The starting design was a 69-residue helical minibinder aimed at shikimate kinase from a Chloroflexota bacterium.

Target: MDACRVILIGMMGSGKSTIGRLLSEATGWPYVDNDELVQQAHGKTSRQLLAVRGEEAMRAAESQALKRGLEVPEPTIIGAAAGTILDATNRERLRNGGIVAYLRADAATLEARAAGGDHRPWLDGADSSWIREAVERREPLYESVADITVDTGSSSAEAVADELGRWLLDHASCRGRAGPEANPVGPVTWEPPSGRSSATSGSQLTDEEPDPGRLVGP

Starting binder: MSWRELLERFRRVFRRTGPFLFLLAYHNNRRALERIAREGSEEGRRAVREVREMLRETERRIRRARRRQ

The two are predicted to dock like this:
Amino acid sequence: MDACRVILIGMMGSGKSTIGRLLSEATGWPYVDNDELVQQAHGKTSRQLLAVRGEEAMRAAESQALKRGLEVPEPTIIGAAAGTILDATNRERLRNGGIVAYLRADAATLEARAAGGDHRPWLDGADSSWIREAVERREPLYESVADITVDTGSSSAEAVADELGRWLLDHASCRGRAGPEANPVGPVTWEPPSGRSSATSGSQLTDEEPDPGRLVGP
Amino acid sequence: MSWRELLERFRRVFRRTGPFLFLLAYHNNRRALERIAREGSEEGRRAVREVREMLRETERRIRRARRRQ
């Protein structure tokens, strides 16, 4: 029987946290935010690790967070860090870890969301060419591990979550699975569904995930 | 999970999301809802009836969506 572990992958700004929390609220399954796992394990965000200890340390922390998140008892929903896809070992972990949902947003959508959020620190001094290059570089990698791809550019977070719900209804390992209220969740990832609603829950998807990272970003 | 927590979850999902995610939530909690309907307080049984009414509306929305396909 395949595990019921839904792993959300995608670029920063694709809506992983917002959509993951909507799924978590509906199902009762815990949302395991890998960016939070990095912070819990290291006392620093991925961005802080990059600045203080360099890219290698940041990527190792992200890989560790993915491994840790995959240890949370199913059923679970995991938001993987955007740059996790760049490492071949992590791609294999994703393929073997559960149901991989790629939340796809094209460069124009990500640029618009970054501009609409406009106070994203990773955009200081950067331009849209960086976003376009990151999307182009990562797209085939995300697609290579995805079981389902959902476009987020023209749909609300609620519509994307509903499309994932439709897909999950047809997936035997996830249908009929109760949330962890009957079975406690691991302590590092247990939080009630966030009350924080993105301004984009109806029209825009924004996240506080680390930068997608060209060369040295998260 | 208490019937109060379940009802609040279903109200939130019904209000905020589309029909397929509601249906998934319903299936995932079916045994708990059935237990409350069979063995619960009058308040719990009323809560289950409310969830089932939301389910019927959800099913109508799904049928309408499928006709458009």
């Amino acid at each position: 029987m395949d595990a019921c572990r839904v792993i959300l992958i995608g670029m920063m700004g694709s809506g992983k946290s917002t959509i993951g929390r909507l799924l978590s609220e509906a199902t009762g399954w815990p949302y395991v935010d890998n960016d939070e796992l990095v912070q819990q394990a290291h006392g620093k965000t991925s961005r802080q690790l990059l600045a203080v200890r360099g890219e290698e340390a940041m990527r190792a922390a992200e890989s560790q967070a993915l491994k840790r998140g995959l240890e949370v008892p199913e059923p679970t929903i995991i938001g993987a860090a955007a740059g996790t896809i760049l490492d071949a070992t992590n791609r294999e972990r994703l393929r073997n870890g559960g149901i991989v949902a790629y939340l796809r947003a094209d460069a124009a959508t990500l640029e618009a969301r970054a501009a609409g959020g406009d106070h994203r620190p990773w955009l200081d001094g950067a331009d849209s060419s960086w976003i376009r290059e990151a999307v182009e570089r990562r797209e085939p990698l995300y697609e290579s591990v995805a079981d389902i791809t959902v476009d987020t550019g023209s749909s609300s977070a609620e519509a994307v979550a509903d499309e994932l719900g439709r897909w999950l209804l047809d997936h035997a390992s996830c249908r009929g699975r109760a949330g962890p209220e009957a079975n406690p969740v691991g302590p590092v990832t247990w939080e009630p569904p966030s009350g924080r609603s993105s301004a984009t829950s109806g029209s825009q998807l924004t996240d506080e995930e680390p930068d997608p990272g060209r060369l040295v970003g998260p | 999970m208490s019937w109060r927590e379940l009802l609040e979850r279903f109200r939130r999902v019904f209000r905020r999301t589309g029909p397929f995610l509601f249906l998934l939530a319903y299936h995932n909690n079916r045994r708990a809802l059935e237990r409350i309907a069979r063995e619960g307080s009058e308040e719990g049984r009323r809560a289950v009836r409310e969830v089932r009414e939301m389910l019927r509306e959800t099913e109508r929305r799904i049928r309408r969506a499928r006709r458009r396909q």

Its second helix lay across two helical stretches of the target. Binder Phe20 rested against target Asp162, Arg166 and Leu169, binder Leu21 against target Leu23, Ala26 and Ala161, and binder Leu24 against target Thr27, Leu168 and Leu169. From the first helix, Arg12 and Arg16 formed salt bridges with target Glu25.

All structures and effects here were computed, and none was measured experimentally. Each variant was built on, and compared with, the best design so far, called the parent.

## Variant 1: L21M/H27R

Following L21M/H27R, predicted binding was essentially unaltered, and the parent stayed. Binder Met21 kept target Leu23 and Ala161, trading Ala26 for Leu22 and Asp162. Binder Arg27 leaned on target Leu169, which histidine had only grazed. Methionine, flexible and hydrophobic, seemed a reasonable stand-in for leucine.

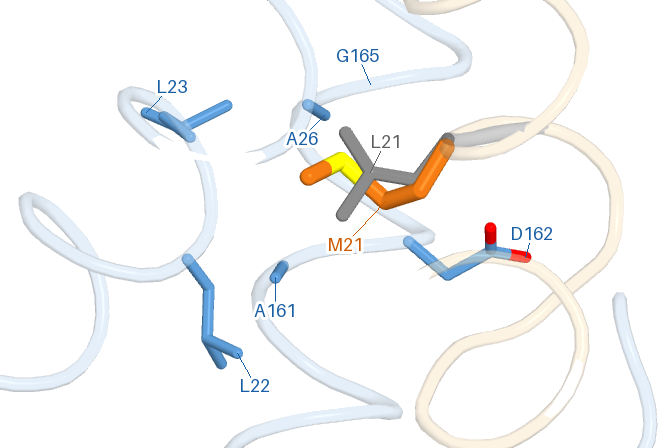
L21M near target Leu22, Leu23 and Ala161, old binder overlaid on the new pose, with the old side chain gray, the new one orange and target residues blue. Only one of the repeated predictions is pictured each time, with dashes for its possible hydrogen bonds; the description keeps to bonds found in a majority of the models.

## Variant 2: F20Y/L21W/H27W

With F20Y/L21W/H27W, the binder was predicted to bind far more weakly. It could not be placed reliably, leaving no new contacts to read. Three enlarged side chains on one helix may have crowded the interface, particularly where binder Leu21 had fitted between the target helices.

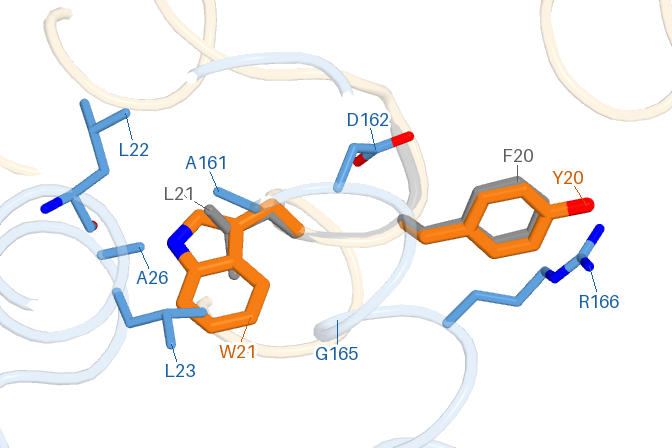
L21W and F20Y overlaid on the earlier pose, near target Leu23, Ala161 and Arg166.

## Variant 3: P19Y/A25I

The P19Y/A25I variant was predicted to bind less avidly than the parent. Binder Tyr19 gained a backbone hydrogen bond with target Asp162, and binder Ile25 reached target Thr27 as well as Ala26. However, the binder moved and its Leu24 lost that threonine. The larger residue at 25 may have displaced its neighbor.

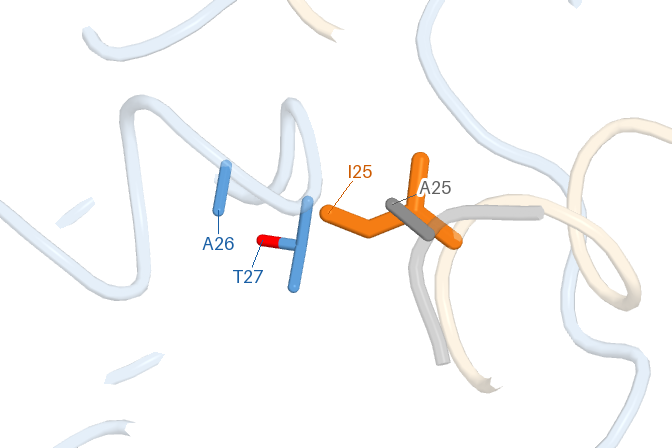
A25I beside target Ala26 and Thr27.

## Variant 4: L24F/H27R/Q69E

The computed effect of L24F/H27R/Q69E was favorable, and this became the parent. Binder Phe24 kept leucine's partners and added target Trp29, plausibly because its ring covered more of the hydrophobic patch. Binder Arg27 again met target Leu169.

At the binder's tail, Glu69 formed a salt bridge with target Arg166, which glutamine had only brushed. In the adjusted pose, binder Arg66 also paired with target Asp170, and binder Arg9 met target Ala26. No swap can take sole credit, though H27R had already appeared without a gain.

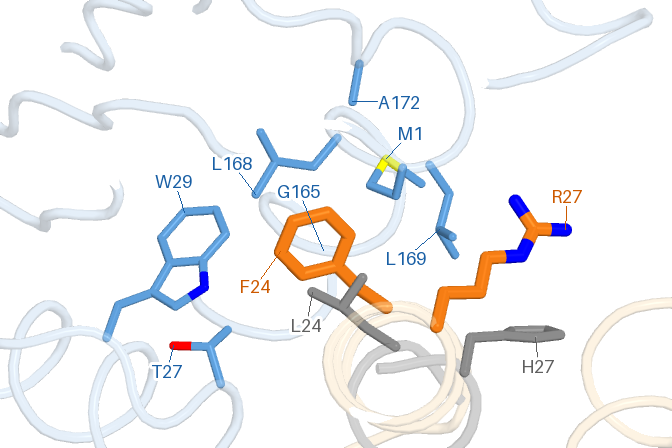
L24F and H27R near target Thr27, Trp29, Leu168 and Leu169.

## Variant 5: L21W/F24M

With L21W/F24M, predicted binding suffered badly. The binder adopted a different pose, with its Trp21 reaching target Thr27, Trp29 and Leu168, previously partners of binder Phe24. Binder Met24 lost target Leu168 and Leu169. Tryptophan may have been too large for leucine's niche, forcing the helix to resettle.

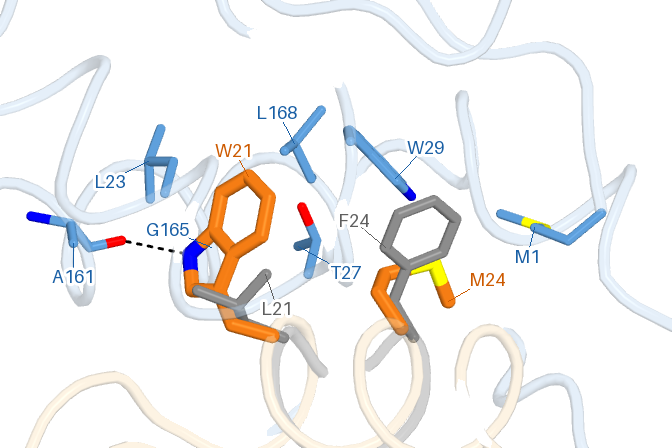
L21W and F24M near target Thr27, Trp29 and Leu168, old binder overlaid on the new pose.

## Variant 6: R9Q/R16F/F24M

Following R9Q/R16F/F24M, predicted binding was reduced. Binder Met24 held target Leu168 and Leu169 but lost Thr27 and Trp29. Binder Gln9 kept arginine's hydrogen bond to the target Glu25 backbone without its packing, while position 16 remained marginal. The missing ring and the shorter side chain at 9 could both have contributed.

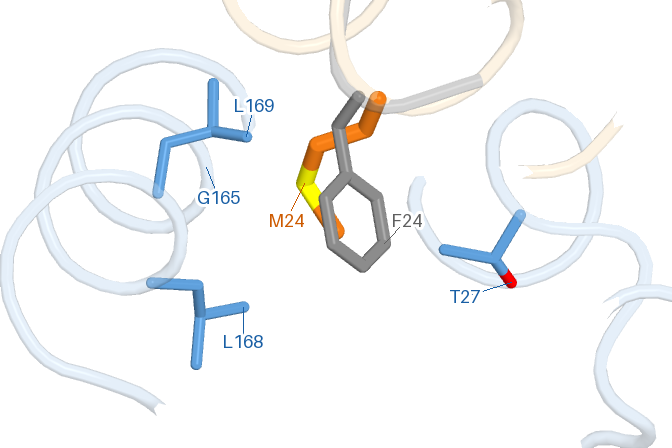
F24M near target Thr27, Leu168 and Leu169, old binder overlaid on the new pose.

## Variant 7: T17G/F24M

Carrying T17G/F24M, the binder was expected to bind more weakly. Glycine gave up binder Thr17's contact with target Glu158 and may have loosened the loop. Binder Met24 again missed target Trp29, suggesting that being hydrophobic was not enough to replace the ring.

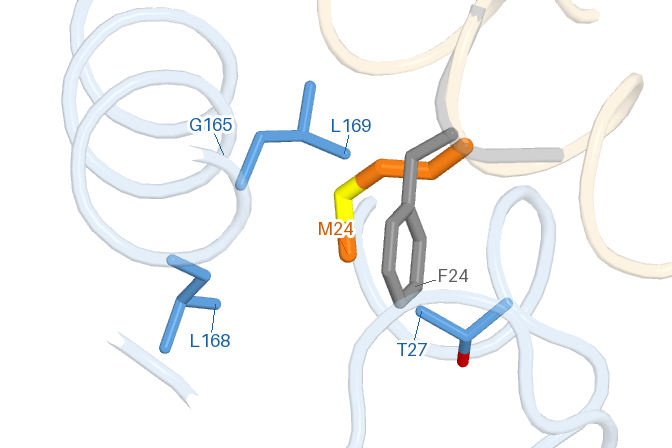
F24M beside target Gly165, Leu168 and Leu169, old binder overlaid on the new pose.

## Variant 8: F20K/L21T/N28M

The F20K/L21T/N28M variant was predicted to bind far less avidly, and no dependable pose emerged. Lysine would put a positive charge near target Arg166, and threonine would offer less hydrophobic surface to target Leu23 and Ala161. The role of binder Met28 was unclear.

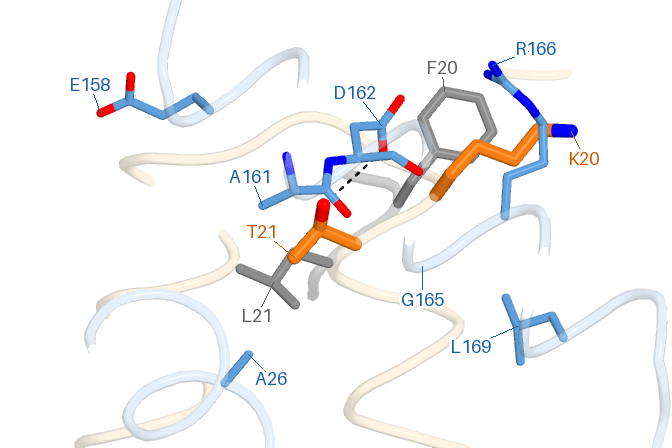
L21T and F20K near target Ala161, Asp162 and Arg166.

## Variant 9: F20I/R27W

The modelled effect of F20I/R27W was strongly unfavorable. Binder Ile20 stayed against target Asp162 and Arg166 but fell short of Leu169. Binder Trp27 lost that leucine too, as did binder Leu23. Uncovering this hydrophobic residue was a likely cause.

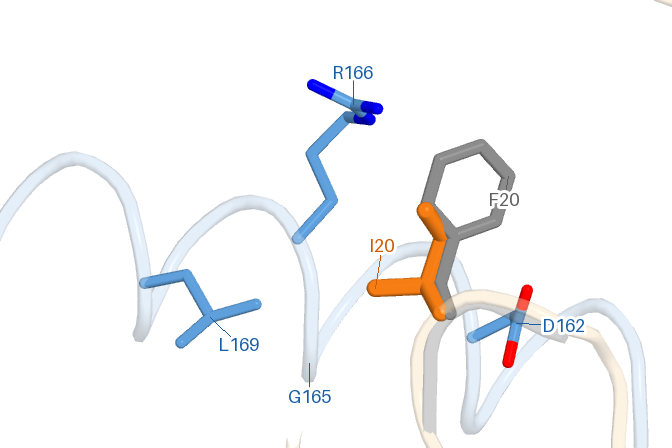
F20I near target Asp162, Arg166 and Leu169, old binder overlaid on the new pose.

## Variant 10: F20I/L21D/E69L

For F20I/L21D/E69L, predicted binding fell sharply. The complex was too uncertain to interpret, but the chemistry looked unpromising. Binder Asp21 would bring negative charge into a hydrophobic niche near target Asp162, position 20 lost its ring, and binder Leu69 could not form a salt bridge with target Arg166.

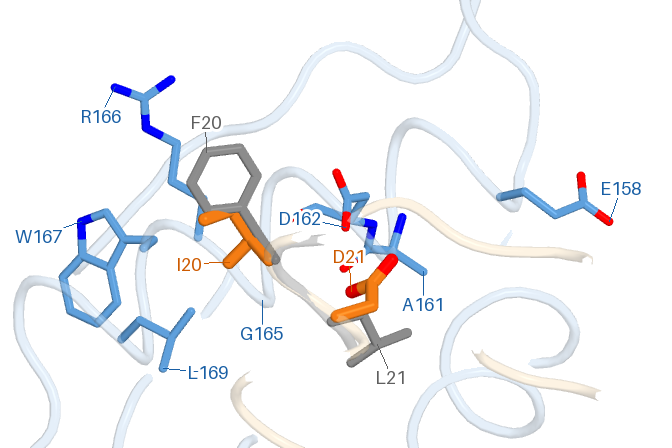
L21D and F20I overlaid on the earlier pose, near target Ala161, Asp162 and Arg166.

## Variant 11: R9K/L21F/R66K

Following R9K/L21F/R66K, computed binding was reduced. Binder Phe21 kept leucine's contacts and added target Leu22, but binder Phe24 and Asn28 slipped off target Trp29. Binder Lys9 lost target Ala26, and binder Lys66 lost the salt bridge with target Asp170. Keeping the charges did not preserve the contacts, perhaps because lysine is shorter than arginine.

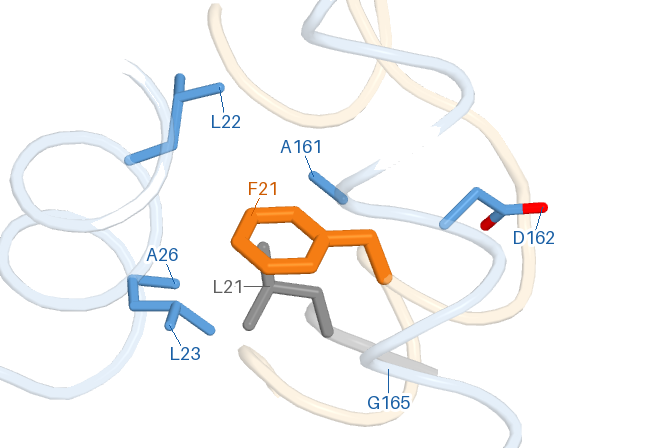
L21F among target Leu22, Leu23, Ala26 and Ala161.

## Variant 12: R12Q/L23Y/F24Q

With R12Q/L23Y/F24Q, the binder was predicted to bind much more weakly. Binder Gln24 only skimmed the patch that phenylalanine had covered, and binder Gln12 lost the salt bridge with target Glu25. Binder Tyr23 still met target Leu169, making the two glutamines the likelier culprits.

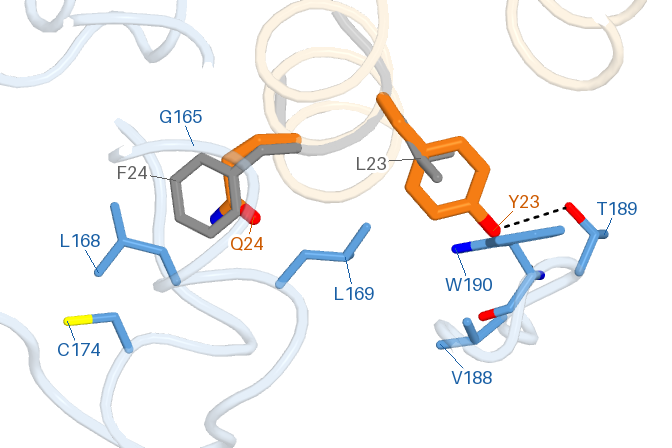
F24Q and L23Y near target Leu168, Leu169 and Trp190, old binder overlaid on the new pose.

## Variant 13: F20N/A25N/R66L

The F20N/A25N/R66L variant was expected to bind far less avidly than the parent. Binder Asn20 added a hydrogen bond to target Asp162, and binder Asn25 traded packing against target Ala26 for a bond to its backbone. Meanwhile, the salt bridges from binder positions 66 and 69 disappeared. The new hydrogen bonds apparently could not make up for those and the missing ring.

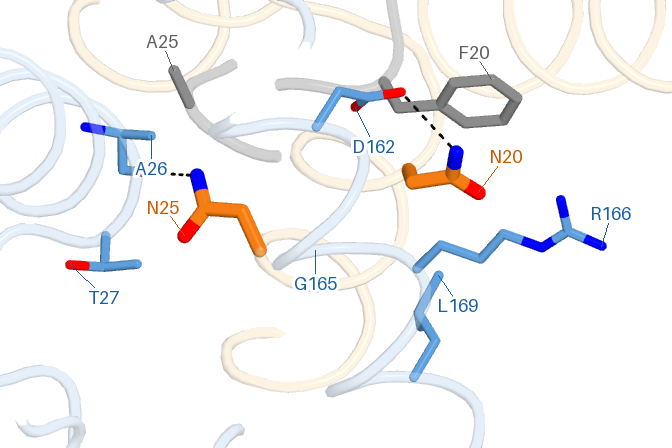
F20N and A25N near target Ala26, Asp162 and Arg166.

## Variant 14: N28A/A65I

The predicted effect of N28A/A65I was favorable, making this the new parent. Binder Ala28 kept asparagine's contact with target Trp29, and binder Ile65 came within grazing distance of target Arg166. As the binder resettled, its Asn29 gained a hydrogen bond to the target Thr27 backbone. Small, helix-favoring alanine may have allowed a closer fit, though neither swap was tried alone.

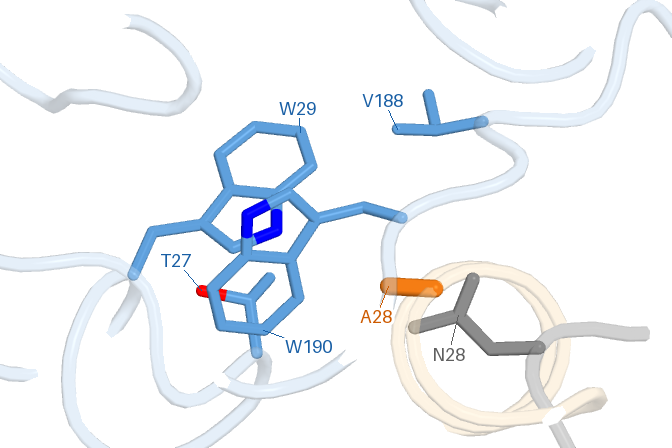
N28A near target Thr27 and Trp29.

## Variant 15: F20W/R31Y

With F20W/R31Y, predicted binding was largely unaffected, and the parent was retained. Binder Trp20 reproduced phenylalanine's contacts with target Asp162, Arg166 and Leu169, suggesting room for a larger ring. Position 31 stayed off the target. Binder Arg66 lost its salt bridge and Arg9 a hydrogen bond, without evident net cost.

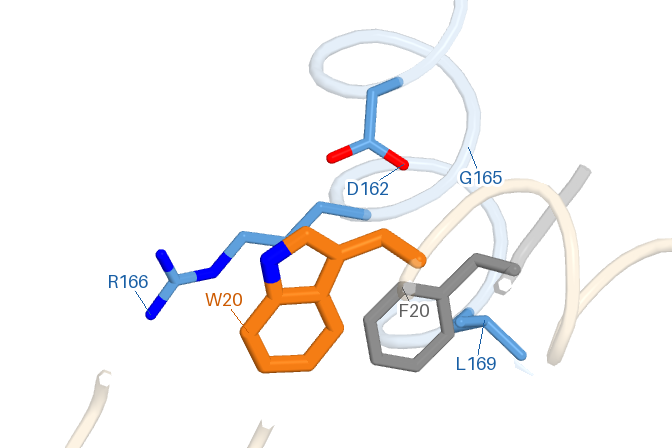
F20W beside target Asp162, Arg166 and Leu169.

## Variant 16: P19A/N29T

Following P19A/N29T, modelled binding was reduced. Binder Ala19 gained a backbone hydrogen bond with target Asp162, but the shorter Thr29 lost asparagine's bond to the target Thr27 backbone. Removing proline may also have mattered, since its rigidity could help set the start of the second helix.

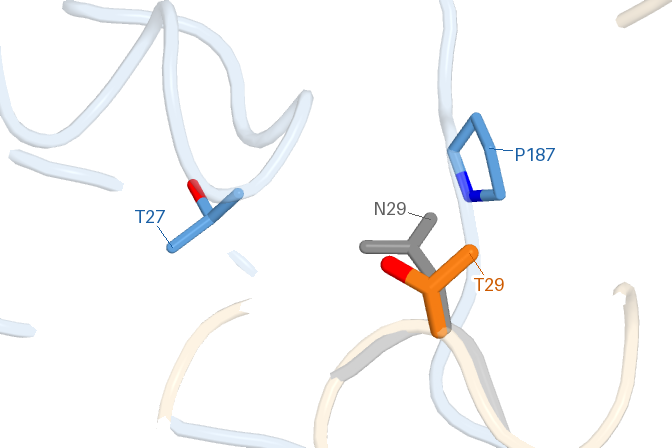
N29T near target Thr27 and Pro187, old binder overlaid on the new pose.

## Variant 17: F24E/E69D

Carrying F24E/E69D, the binder was predicted to bind far more weakly. Binder Asp69 preserved the salt bridge with target Arg166, whereas binder Glu24 lost target Thr27, Trp29 and Leu168, keeping only Leu169. That pointed to position 24, where a carboxylate would be costly to bury.

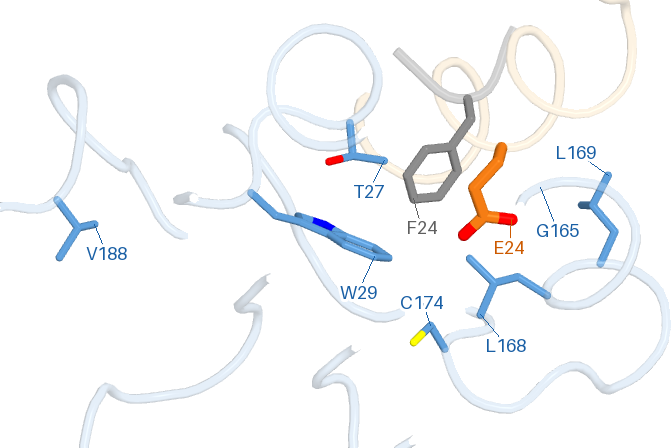
F24E near target Trp29, Leu168 and Leu169.

## Variant 18: F20E/F24Y

The F20E/F24Y variant was predicted to bind less avidly than the parent. Binder Tyr24 kept phenylalanine's partners and added target Met1. Binder Glu20 lost target Leu169 and formed no salt bridge with the nearby Arg166. Position 20 therefore looked the likelier cause, although a penalty from tyrosine's hydroxyl could not be excluded.

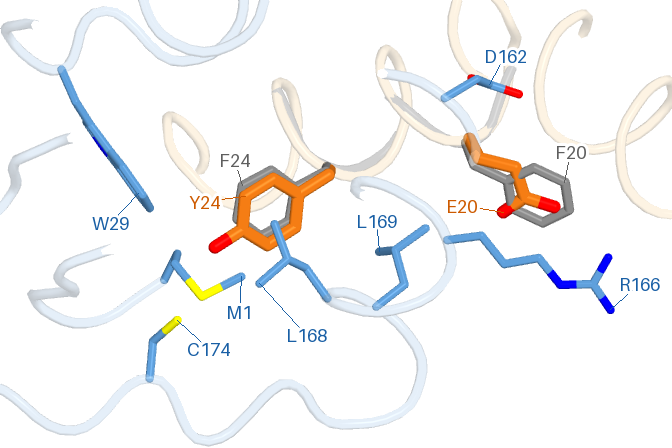
F24Y and F20E near target Trp29, Arg166 and Leu169.

## The best design and what the target wants

Variant 14 was best overall, carrying L24F/H27R/N28A/A65I/Q69E. It had a confidently modelled interface and far better predicted binding than the start.

Final binder: MSWRELLERFRRVFRRTGPFLFLFAYRANRRALERIAREGSEEGRRAVREVREMLRETERRIRRIRRRE

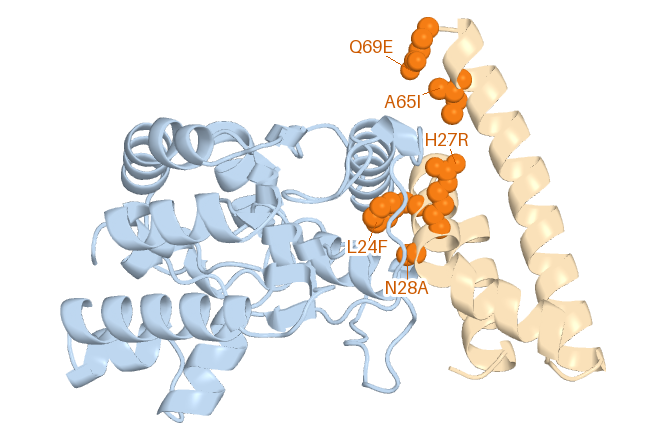
The final complex, target pale blue and binder pale orange, with side chains that differ from the start as orange spheres.

Every variant combined swaps, so preferences at single positions are inferences. The predictions favor a hydrophobic core at binder positions 20, 21 and 24. Position 20 suits phenylalanine or tryptophan, spanning target Asp162, Arg166 and Leu169. Position 21 suits leucine or methionine near target Ala161. Position 24 suits phenylalanine, reaching from target Thr27 and Trp29 across to Leu168 and Leu169.

Around that core, they favor keeping binder Pro19, alanines at 25 and 28, and Leu23 and Arg27 against target Leu169. At the rim, the favored polar contacts are binder Arg9 and Asn29 to the target backbone, binder Arg66 to target Asp170, and an acid at 69 to target Arg166.

The predictions argue against charged or small polar residues in the core, aromatic rings at 21, methionine at 24 and tryptophan at 27. Added hydrogen bonds generally did not rescue predicted binding when the hydrophobic fit was disturbed.